# Fitting a nanobody to the ribonuclease VapC

The surface this binder covers is a largely helical face of the ribonuclease VapC from an unclassified Candidatus Micrarchaeota, edged by loops and a little strand. The binder is a 117-residue nanobody. All structures and outcomes here come from computation rather than measurement.

Target sequence, possibly one domain of the protein: MPTANNAVFVDSAFFIALIREKDENHQRAVELMDSSKGCLLFTSDIVFSEVVTFLQRKDGSRKACAVVGLLLKSDIEILYGGFDDFGEAISLMDNYNFLSFCDALSIVLANRNKTRKILSFDGDFDKIKGIERVY

Starting nanobody: QVQLVESGGGLVQPGGSLRLSCAASRSAEDLLYVGWYRQAPGKERESVASHVIFDDPSYADSVKGRFTISRDNAKNTVYLQMNSLKPEDTAVYYCTTLSLSGSGSSWGQGTQVTVSS

The two are predicted to dock like this:
């Protein structure tokens, strides 16, 4: 059960790049997914929500629903935030004013899961101590 | 892991047609992305056609209007219909898929297409 050394957290931008072929980072996202074979992949409930909402707006509900189905069938585990995690996320946003709530909660959940590595194309993660961005 | 088996390659004269098939070991609807790549001798592998779930298919400029990607979900098979073939289309053609799983991408063994008089 401890899997922190092989654990990688997946953020919204990475999923979007993987799912949308015309994304400028699509091919890189595919390469990174291949090199992450054997790792335990995690994401957060709020990343899930953000991705689905984005796809619905950009690509329509049928694609968004299909992607939801694929994520739920996948071996990517979804971490769920509770009351204390929300409080920690708000405190983190106060310390790092550039963070969205989604990013802050995702960091809190990744830390709770002892996960330092984050698959993300968002350079803002480089500004946060204790995080290793994989891009 | 998805297993992929390509078939339908061969020798054909310029202007001819071929239909490539790619049989998948799981339902095509469980695949985020399906695509066809090709690699000619001495060249890098290049994308030919691709289809992300519920999007319109995408094609390389060199094959637009001549090639069509399609799926048969009942048979878990992806097709590449190649019309008006040219000697420049000579290559090994590969089927590839991507799922939202730790497996990443999967590739078939390739099938040779040779366009020659």
């Amino acid at each position: 059960m401890p899997t922190a050394n092989n654990a990688v957290f997946v953020d919204s931008a990475f999923f979007i790049a993987l799912i949308r072929e015309k994304d400028e980072n699509h091919q890189r996202a595919v390469e990174l997914m291949d090199s992450s074979k054997g790792c335990l992949l995690f994401t957060s409930d709020i990343v899930f929500s953000e991705v689905v909402t984005f796809l619905q707006r950009k690509d329509g509900s049928r694609k968004a629903c299909a992607v939801v189905g694929l994520l739920l069938k996948s071996d990517i585990e979804i971490l769920y935030g509770g009351f204390d995690d929300f409080g920690e996320a708000i405190s983190l946003m106060d310390n790092y004013n550039f963070l969205s709530f989604c990013d802050a909660l995702s960091i809190v959940l990744a830390n709770r899961n002892k996960t330092r590595k984050i698959l993300s194309f968002d350079g803002d993660f480089d500004k946060i101590k204790g995080i290793e961005r994989v891009y | 892991q998805v297993q992929l088996v390509e078939s339908g390659g061969g020798l054909v004269q310029p202007g001819g047609s071929l239909r490539l098939s790619c049989a998948a070991s799981r339902s095509a609807e469980d695949l985020l992305y399906v695509g066809w790549y090709r690699q000619a001798p001495g060249k890098e592998r290049e994308s030919v056609a691709s289809h992300v779930i519920f999007d319109d298919p995408s094609y390389a400029d060199s094959v637009k209007g001549r090639f069509t990607i399609s799926r048969d979900n009942a048979k878990n098979t992806v097709y590449l219909q190649m019309n008006s073939l040219k000697p420049e289309d000579t290559a090994v053609y590969y089927c590839t898929t991507l799922s939202l799983s730790g497996s990443g991408s999967s590739w078939g063994q390739g099938t040779q297409v040779t366009v020659s008089s």

Residues are numbered sequentially along each chain, without an antibody numbering scheme. Every substitution is in the binder, and each mutant is made from the running best and compared with it. The starting design, the first running best, has no reliably modelled position on the target.

## 1. Leu98 to Gln

Leu98 lies in CDR3 and has no dependable contacts to start from. What is the predicted effect of Leu98 to Gln on binding?

Decline. The mutant also fails to settle on the target, so contacts cannot explain the result. Glutamine brings a polar amide, which may suit this position less than a hydrocarbon. Leu98 stays.

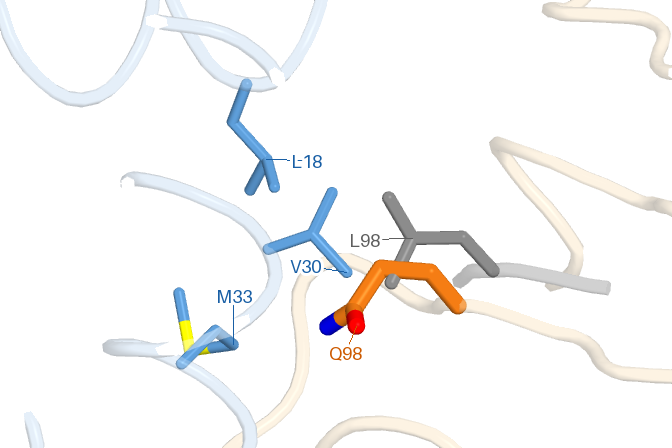
Leu98 to Gln near target Leu18, Val30 and Met33, with the old side chain gray, the new one orange and the target's residues blue. Only one of the repeated predictions is pictured each time, with dashes for its possible hydrogen bonds; the text goes by what most predictions agree on, which may be fewer bonds.

## 2. Ser103 to Ala

Ser103, also in CDR3, likewise has no known partners. Would Ser103 to Ala be a gain or a loss for predicted binding?

A loss. Alanine removes a hydroxyl, but with both placements uncertain, no particular hydrogen bond can be blamed. The starting design remains the running best.

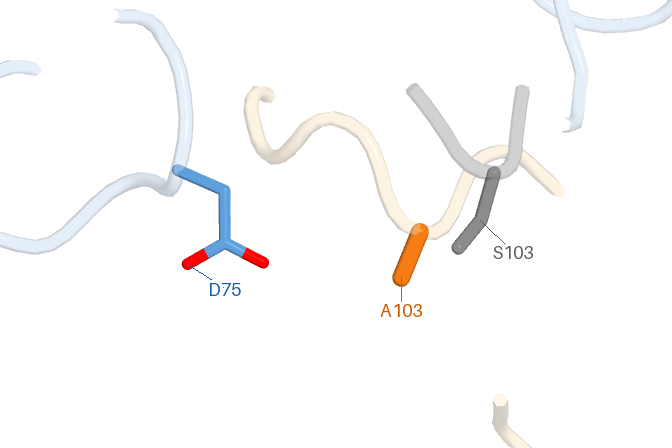
Ser103 to Ala near target Asp75, with the old binder laid onto the new pose.

## 3. Ala28 to Ile

Ala28 sits in CDR1 of the still unplaced binder. Would Ala28 to Ile be likely to compromise its hold on the target?

Unlikely; the hold is predicted to tighten. The binder now takes up a credible position, although Ile28 makes no consistent contact with the target. The effect may be indirect, with a larger, branched side chain steadying CDR1. This mutant becomes the running best.

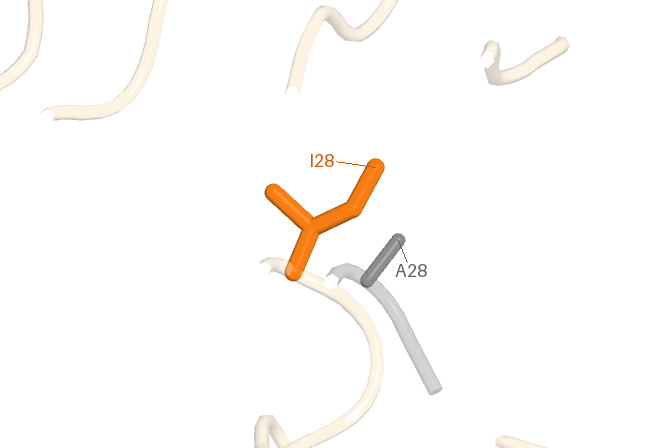
Ala28 to Ile, with no target residue close enough to be drawn.

## 4. Leu32 to Thr

In the running best, Leu32 of CDR1 rests against target Leu18, Ile19 and Leu70. Is the binder predicted to bind better with Leu32 to Thr?

No, far worse. The model can no longer place it reliably. Those three target residues form a hydrophobic patch, and threonine, shorter and partly polar, probably cannot cover it as leucine does. Leu32 is retained.

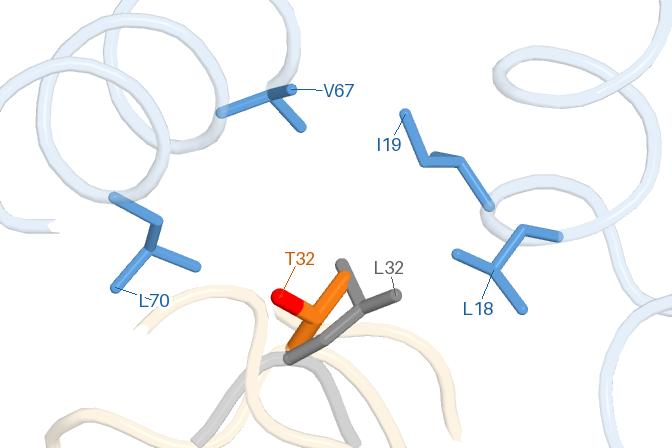
Leu32 to Thr, shown with target Leu18, Ile19, Val67 and Leu70.

## 5. Leu98 to Ile

With the binder placed, Leu98 can be seen lying against target Leu18 and Val30. Would Leu98 to Ile hurt how the binder sticks?

Yes, it is predicted to hurt, and the placement becomes uncertain again. Isoleucine is as large and as hydrophobic as leucine but branches nearer the backbone. Taken with the glutamine result, this suggests that the site needs leucine's shape as well as its nonpolar character. The substitution is dropped.

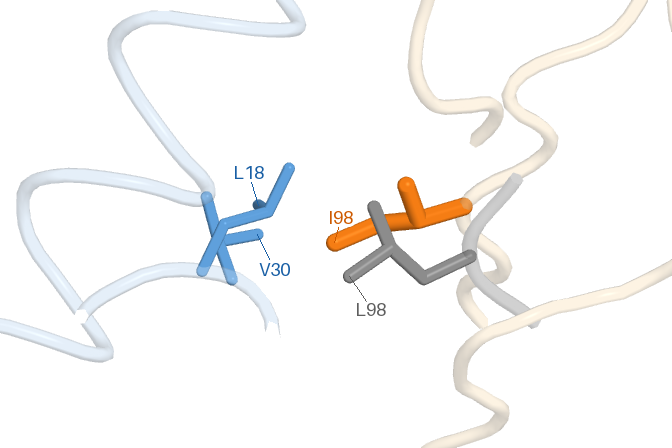
Leu98 to Ile beside target Leu18 and Val30.

## 6. Gly102 to Thr

Gly102 in CDR3 forms a backbone hydrogen bond with target Asp75. On predicted binding, is Gly102 to Thr one to keep or toss?

Keep; modelled binding improves. Thr102 preserves the backbone bond, adds a side-chain hydrogen bond to Asp75, and nestles against both that residue and target Leu41. Binder Leu100 also gains contact with target Phe15. Threonine seems suited to this mixed spot, offering a hydroxyl to the carboxylate and a methyl to the nonpolar surface. The running best now carries Ile28 and Thr102.

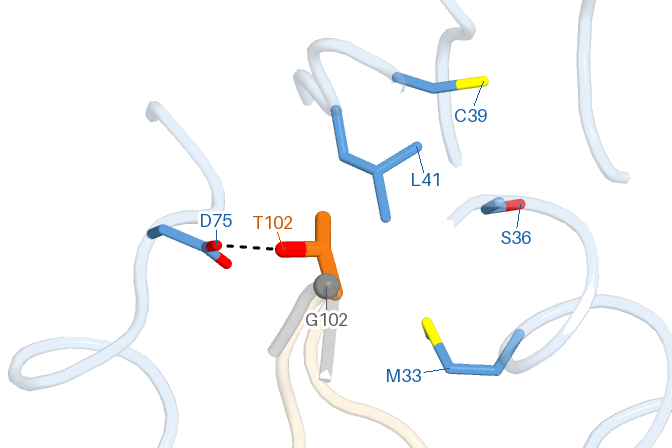
Gly102 to Thr among target Met33, Ser36, Cys39, Leu41 and Asp75.

## 7. Ile53 to Trp

Ile53 in CDR2 leans on Ala66 in a target helix. What verdict describes the expected consequence of Ile53 to Trp for binding?

Decline. Trp53 finds no lasting partner, and neighbouring binder Val52 loses its contact with target Glu21. The broad indole ring probably fits poorly against the helix and shifts the loop. Ile53 stays.

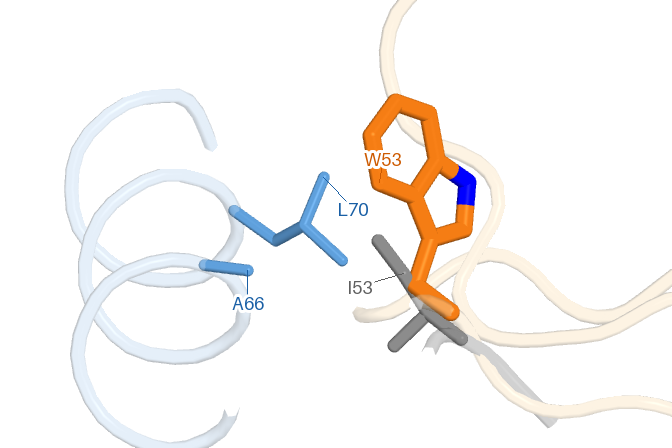
Ile53 to Trp near target Ala66 and Leu70.

## 8. Leu32 to Pro and Asp55 to Asn

Leu32 now touches target Ile19 and Leu70, while Asp55 in CDR2 lies against target Lys63 and forms a salt bridge with it. Together, would Leu32 to Pro and Asp55 to Asn be a predicted gain or loss?

A large loss, leaving no trustworthy placement. Proline shortens the reach toward the hydrophobic patch and constrains the backbone, while asparagine removes the charge that pairs with lysine. The threonine mutant shows that position 32 is sensitive, but the blame cannot be divided here. Neither substitution is kept.

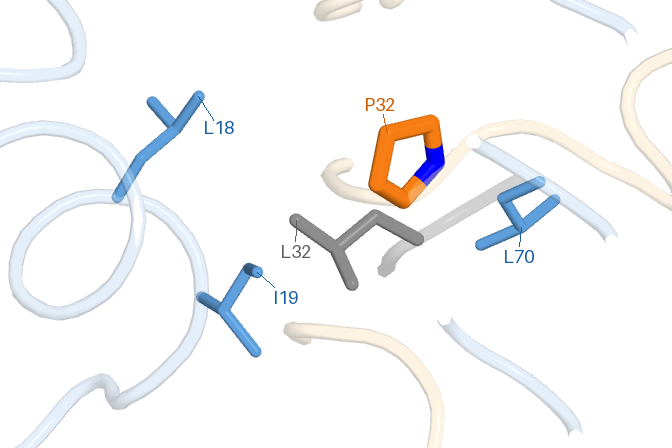
Leu32 to Pro, shown with target Leu18, Ile19 and Leu70.

## 9. Leu31 to Trp

Leu31 in CDR1 only grazes target Leu70. Is Leu31 to Trp likely to compromise the binder's hold?

Yes, it is predicted to weaken it greatly. Trp31 still just brushes Leu70, so its bulk adds no real contact. Binder Ser105 gains a backbone hydrogen bond to target Lys37, while binder Leu100 comes away from target Phe15. These changes in CDR3 hint at a shifted fit, though the local contacts do not explain so large a drop. Leu31 remains.

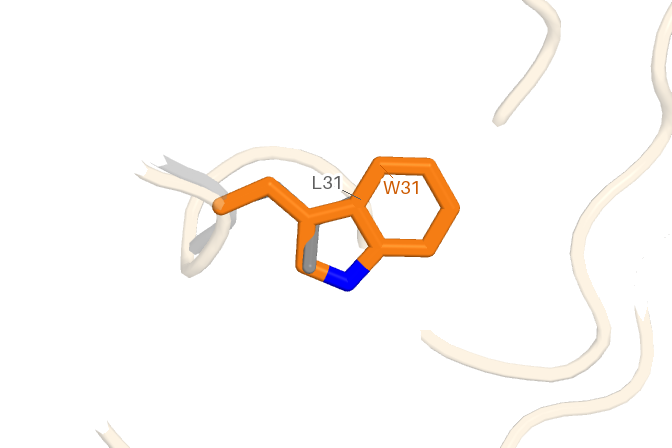
Leu31 to Trp, with no target residue near enough to be drawn.

## 10. Leu98 to Ile with Thr102 present

Leu98 still meets target Leu18 and Val30, but the binder has since acquired Thr102. Does the model have it binding better with Leu98 to Ile in this setting?

No, far worse, and again it loses its defined position. The extra contacts from Thr102 apparently cannot make up for the altered branching, which reinforces the inference that shape matters here. The running best is unchanged.

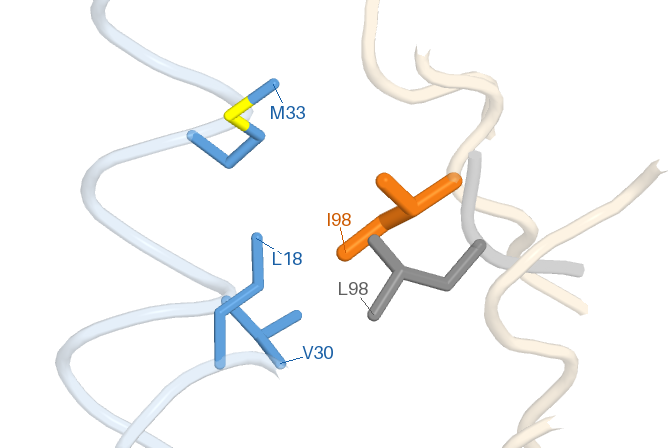
Leu98 to Ile with target Leu18, Val30 and Met33.

## 11. Ser50 to Lys

Ser50 in CDR2 hydrogen-bonds to target Glu21. Would Ser50 to Lys hurt how the binder sticks?

No, it is predicted to have no real effect. Lys50 lies along Glu21 and forms a salt bridge with it. Binder Ser103 gains a backbone hydrogen bond to target Lys37, but binder Val52 loses touch with Glu21. The gains and losses plausibly cancel, since the new charge pair replaces an existing polar bond. The running best keeps Ser50.

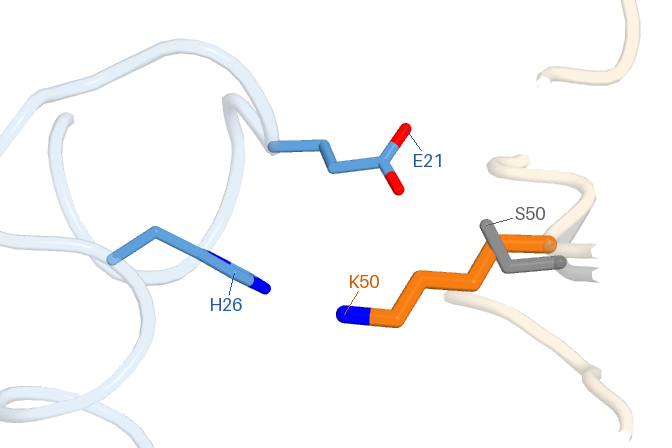
Ser50 to Lys beside target Glu21 and His26.

## 12. Ser101 to Ala

Ser101 in CDR3 makes only glancing contact with target Met33, Ser74, Asp75 and Ile76. Going by predicted binding, should Ser101 to Ala be kept or tossed?

Tossed; modelled binding worsens sharply. Ala101 skims just Ser74 and Asp75, and both its neighbours suffer: Leu100 leaves target Phe15, and Thr102 loses its backbone and side-chain hydrogen bonds to Asp75. A new backbone bond from binder Ser105 to target Lys37 does not compensate. The serine hydroxyl may hold the loop in the shape its neighbours need.

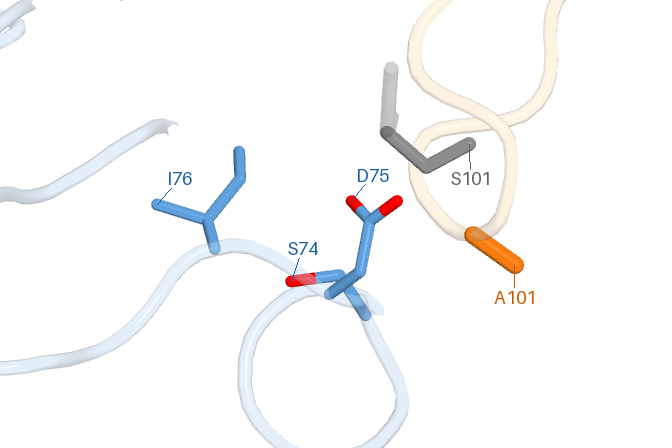
Ser101 to Ala near target Ser74, Asp75 and Ile76.

## 13. Leu100 to Phe

Leu100 in CDR3 sits among target Phe15, Leu18, Leu70 and Leu71. What does the model predict for binding with Leu100 to Phe?

Decline. Yet Phe100 keeps those partners and also reaches target Ile19 and Val67. Binder Ile53 gains contact with target Leu70, while binder Val52 parts from target Glu21. The contacts alone do not explain the result, but the rigid ring may crowd a hollow that leucine already fills well. Leu100 stays.

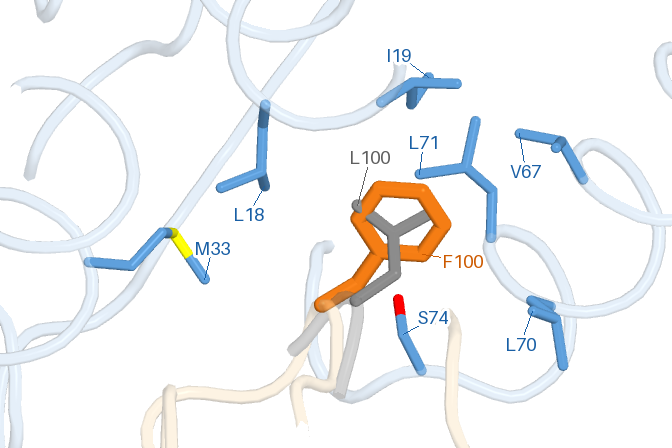
Leu100 to Phe among target Leu18, Ile19, Met33, Val67, Leu70, Leu71 and Ser74.

## 14. Tyr33 to Arg

Tyr33 in CDR1 makes only light contact with target His26. Would Tyr33 to Arg be a gain or a loss for computed binding?

A gain. Arg33 forms a salt bridge with target Glu21 and a hydrogen bond with His26. Its long side chain and guanidinium group can serve both polar partners. Unlike Lys50, it replaces a residue that made little contact, which may be why this charge pair pays off. Arg33 joins the running best.

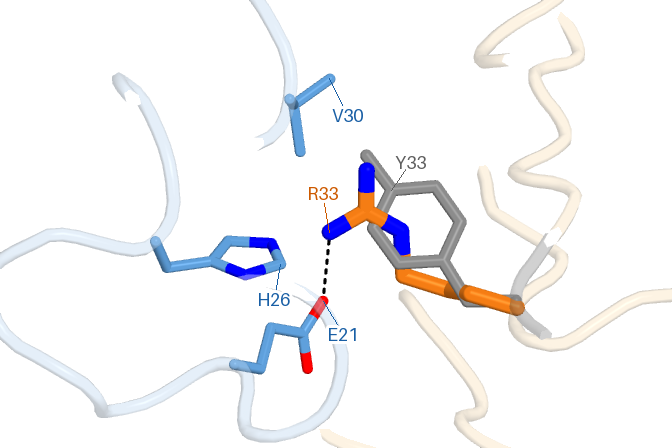
Tyr33 to Arg with target Glu21, His26 and Val30.

## 15. Val52 to Met and Phe54 to Glu

In CDR2, Val52 touches target Glu21, and Phe54 lies across target Arg62, Lys63 and Ala66. Would Val52 to Met with Phe54 to Glu be likely to compromise the hold?

Unlikely; the model expects it to tighten. Met52 keeps Glu21 and extends to target Ile19. Glu54 stays against Arg62 and Lys63 but gives up Ala66. Elsewhere, binder Leu32 picks up target Leu18, and binder Leu100 loses a contact with Ile19. Methionine's reach may improve the packing, and glutamate's charge may suit its basic neighbours, although no salt bridge appears. Neither substitution can be credited alone, and both are carried forward.

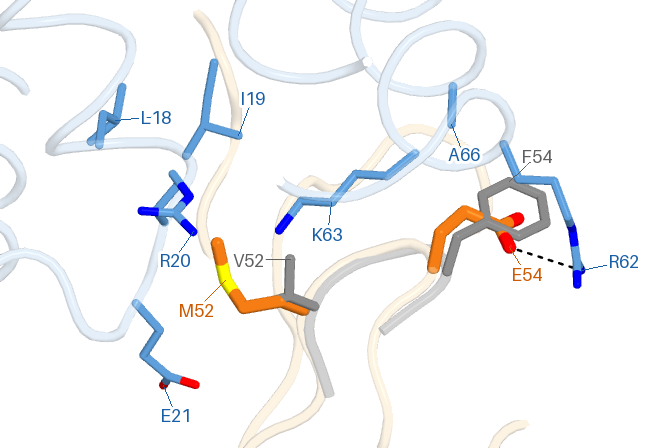
Phe54 to Glu and Val52 to Met, with target Leu18, Ile19, Arg20, Glu21, Arg62, Lys63 and Ala66.

## What this target wants from a binder

The best design overall carries Ile28, Arg33, Met52, Glu54 and Thr102. It is predicted to bind far better than the start, with a confidently modelled interface.

Final nanobody: QVQLVESGGGLVQPGGSLRLSCAASRSIEDLLRVGWYRQAPGKERESVASHMIEDDPSYADSVKGRFTISRDNAKNTVYLQMNSLKPEDTAVYYCTTLSLSTSGSSWGQGTQVTVSS

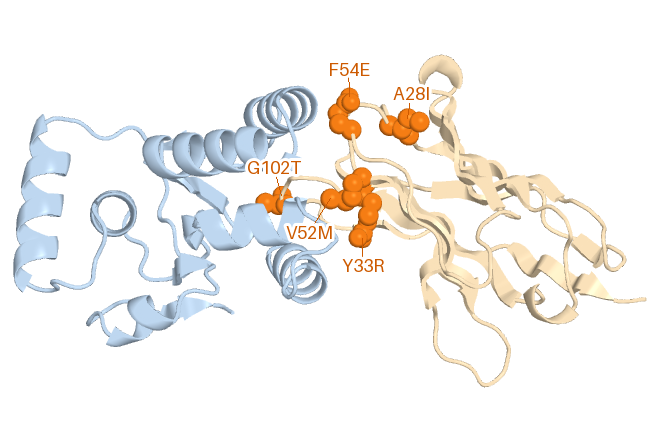
The whole final complex, with the target pale blue, the binder pale orange and the side chains that differ from the start as orange spheres.

The predictions favor well-fitted aliphatic side chains at the centre. Binder Leu32, Leu98 and Leu100 cover the hydrophobic patch formed by target Phe15, Leu18, Ile19, Val30, Leu70 and Leu71. Binder Met52 and Ile53 extend that cover, meeting target Ile19 and target Ala66 and Leu70, respectively.

Around this centre, they favor complementary polar groups. Target Glu21 takes binder Arg33 and Ser50, and Arg33 also bonds to target His26. Target Asp75 takes binder Thr102. Acidic binder residues face the basic ones, with Asp55 bridging to target Lys63, Glu54 beside Arg62 and Lys63, and Asp30 bridging to Lys73. Binder Ser105 hydrogen-bonds to target Asp34. Of these, only Arg33 and Thr102 are shown to help as single substitutions.

The predictions also favor keeping Ile28 and Ser101, which seem to support the loops while making little or no contact themselves. They argue against bulky aromatics at binder positions 31, 53 and 100, against a shorter or polar residue at 32, and against replacing Leu98, even with its isomer isoleucine.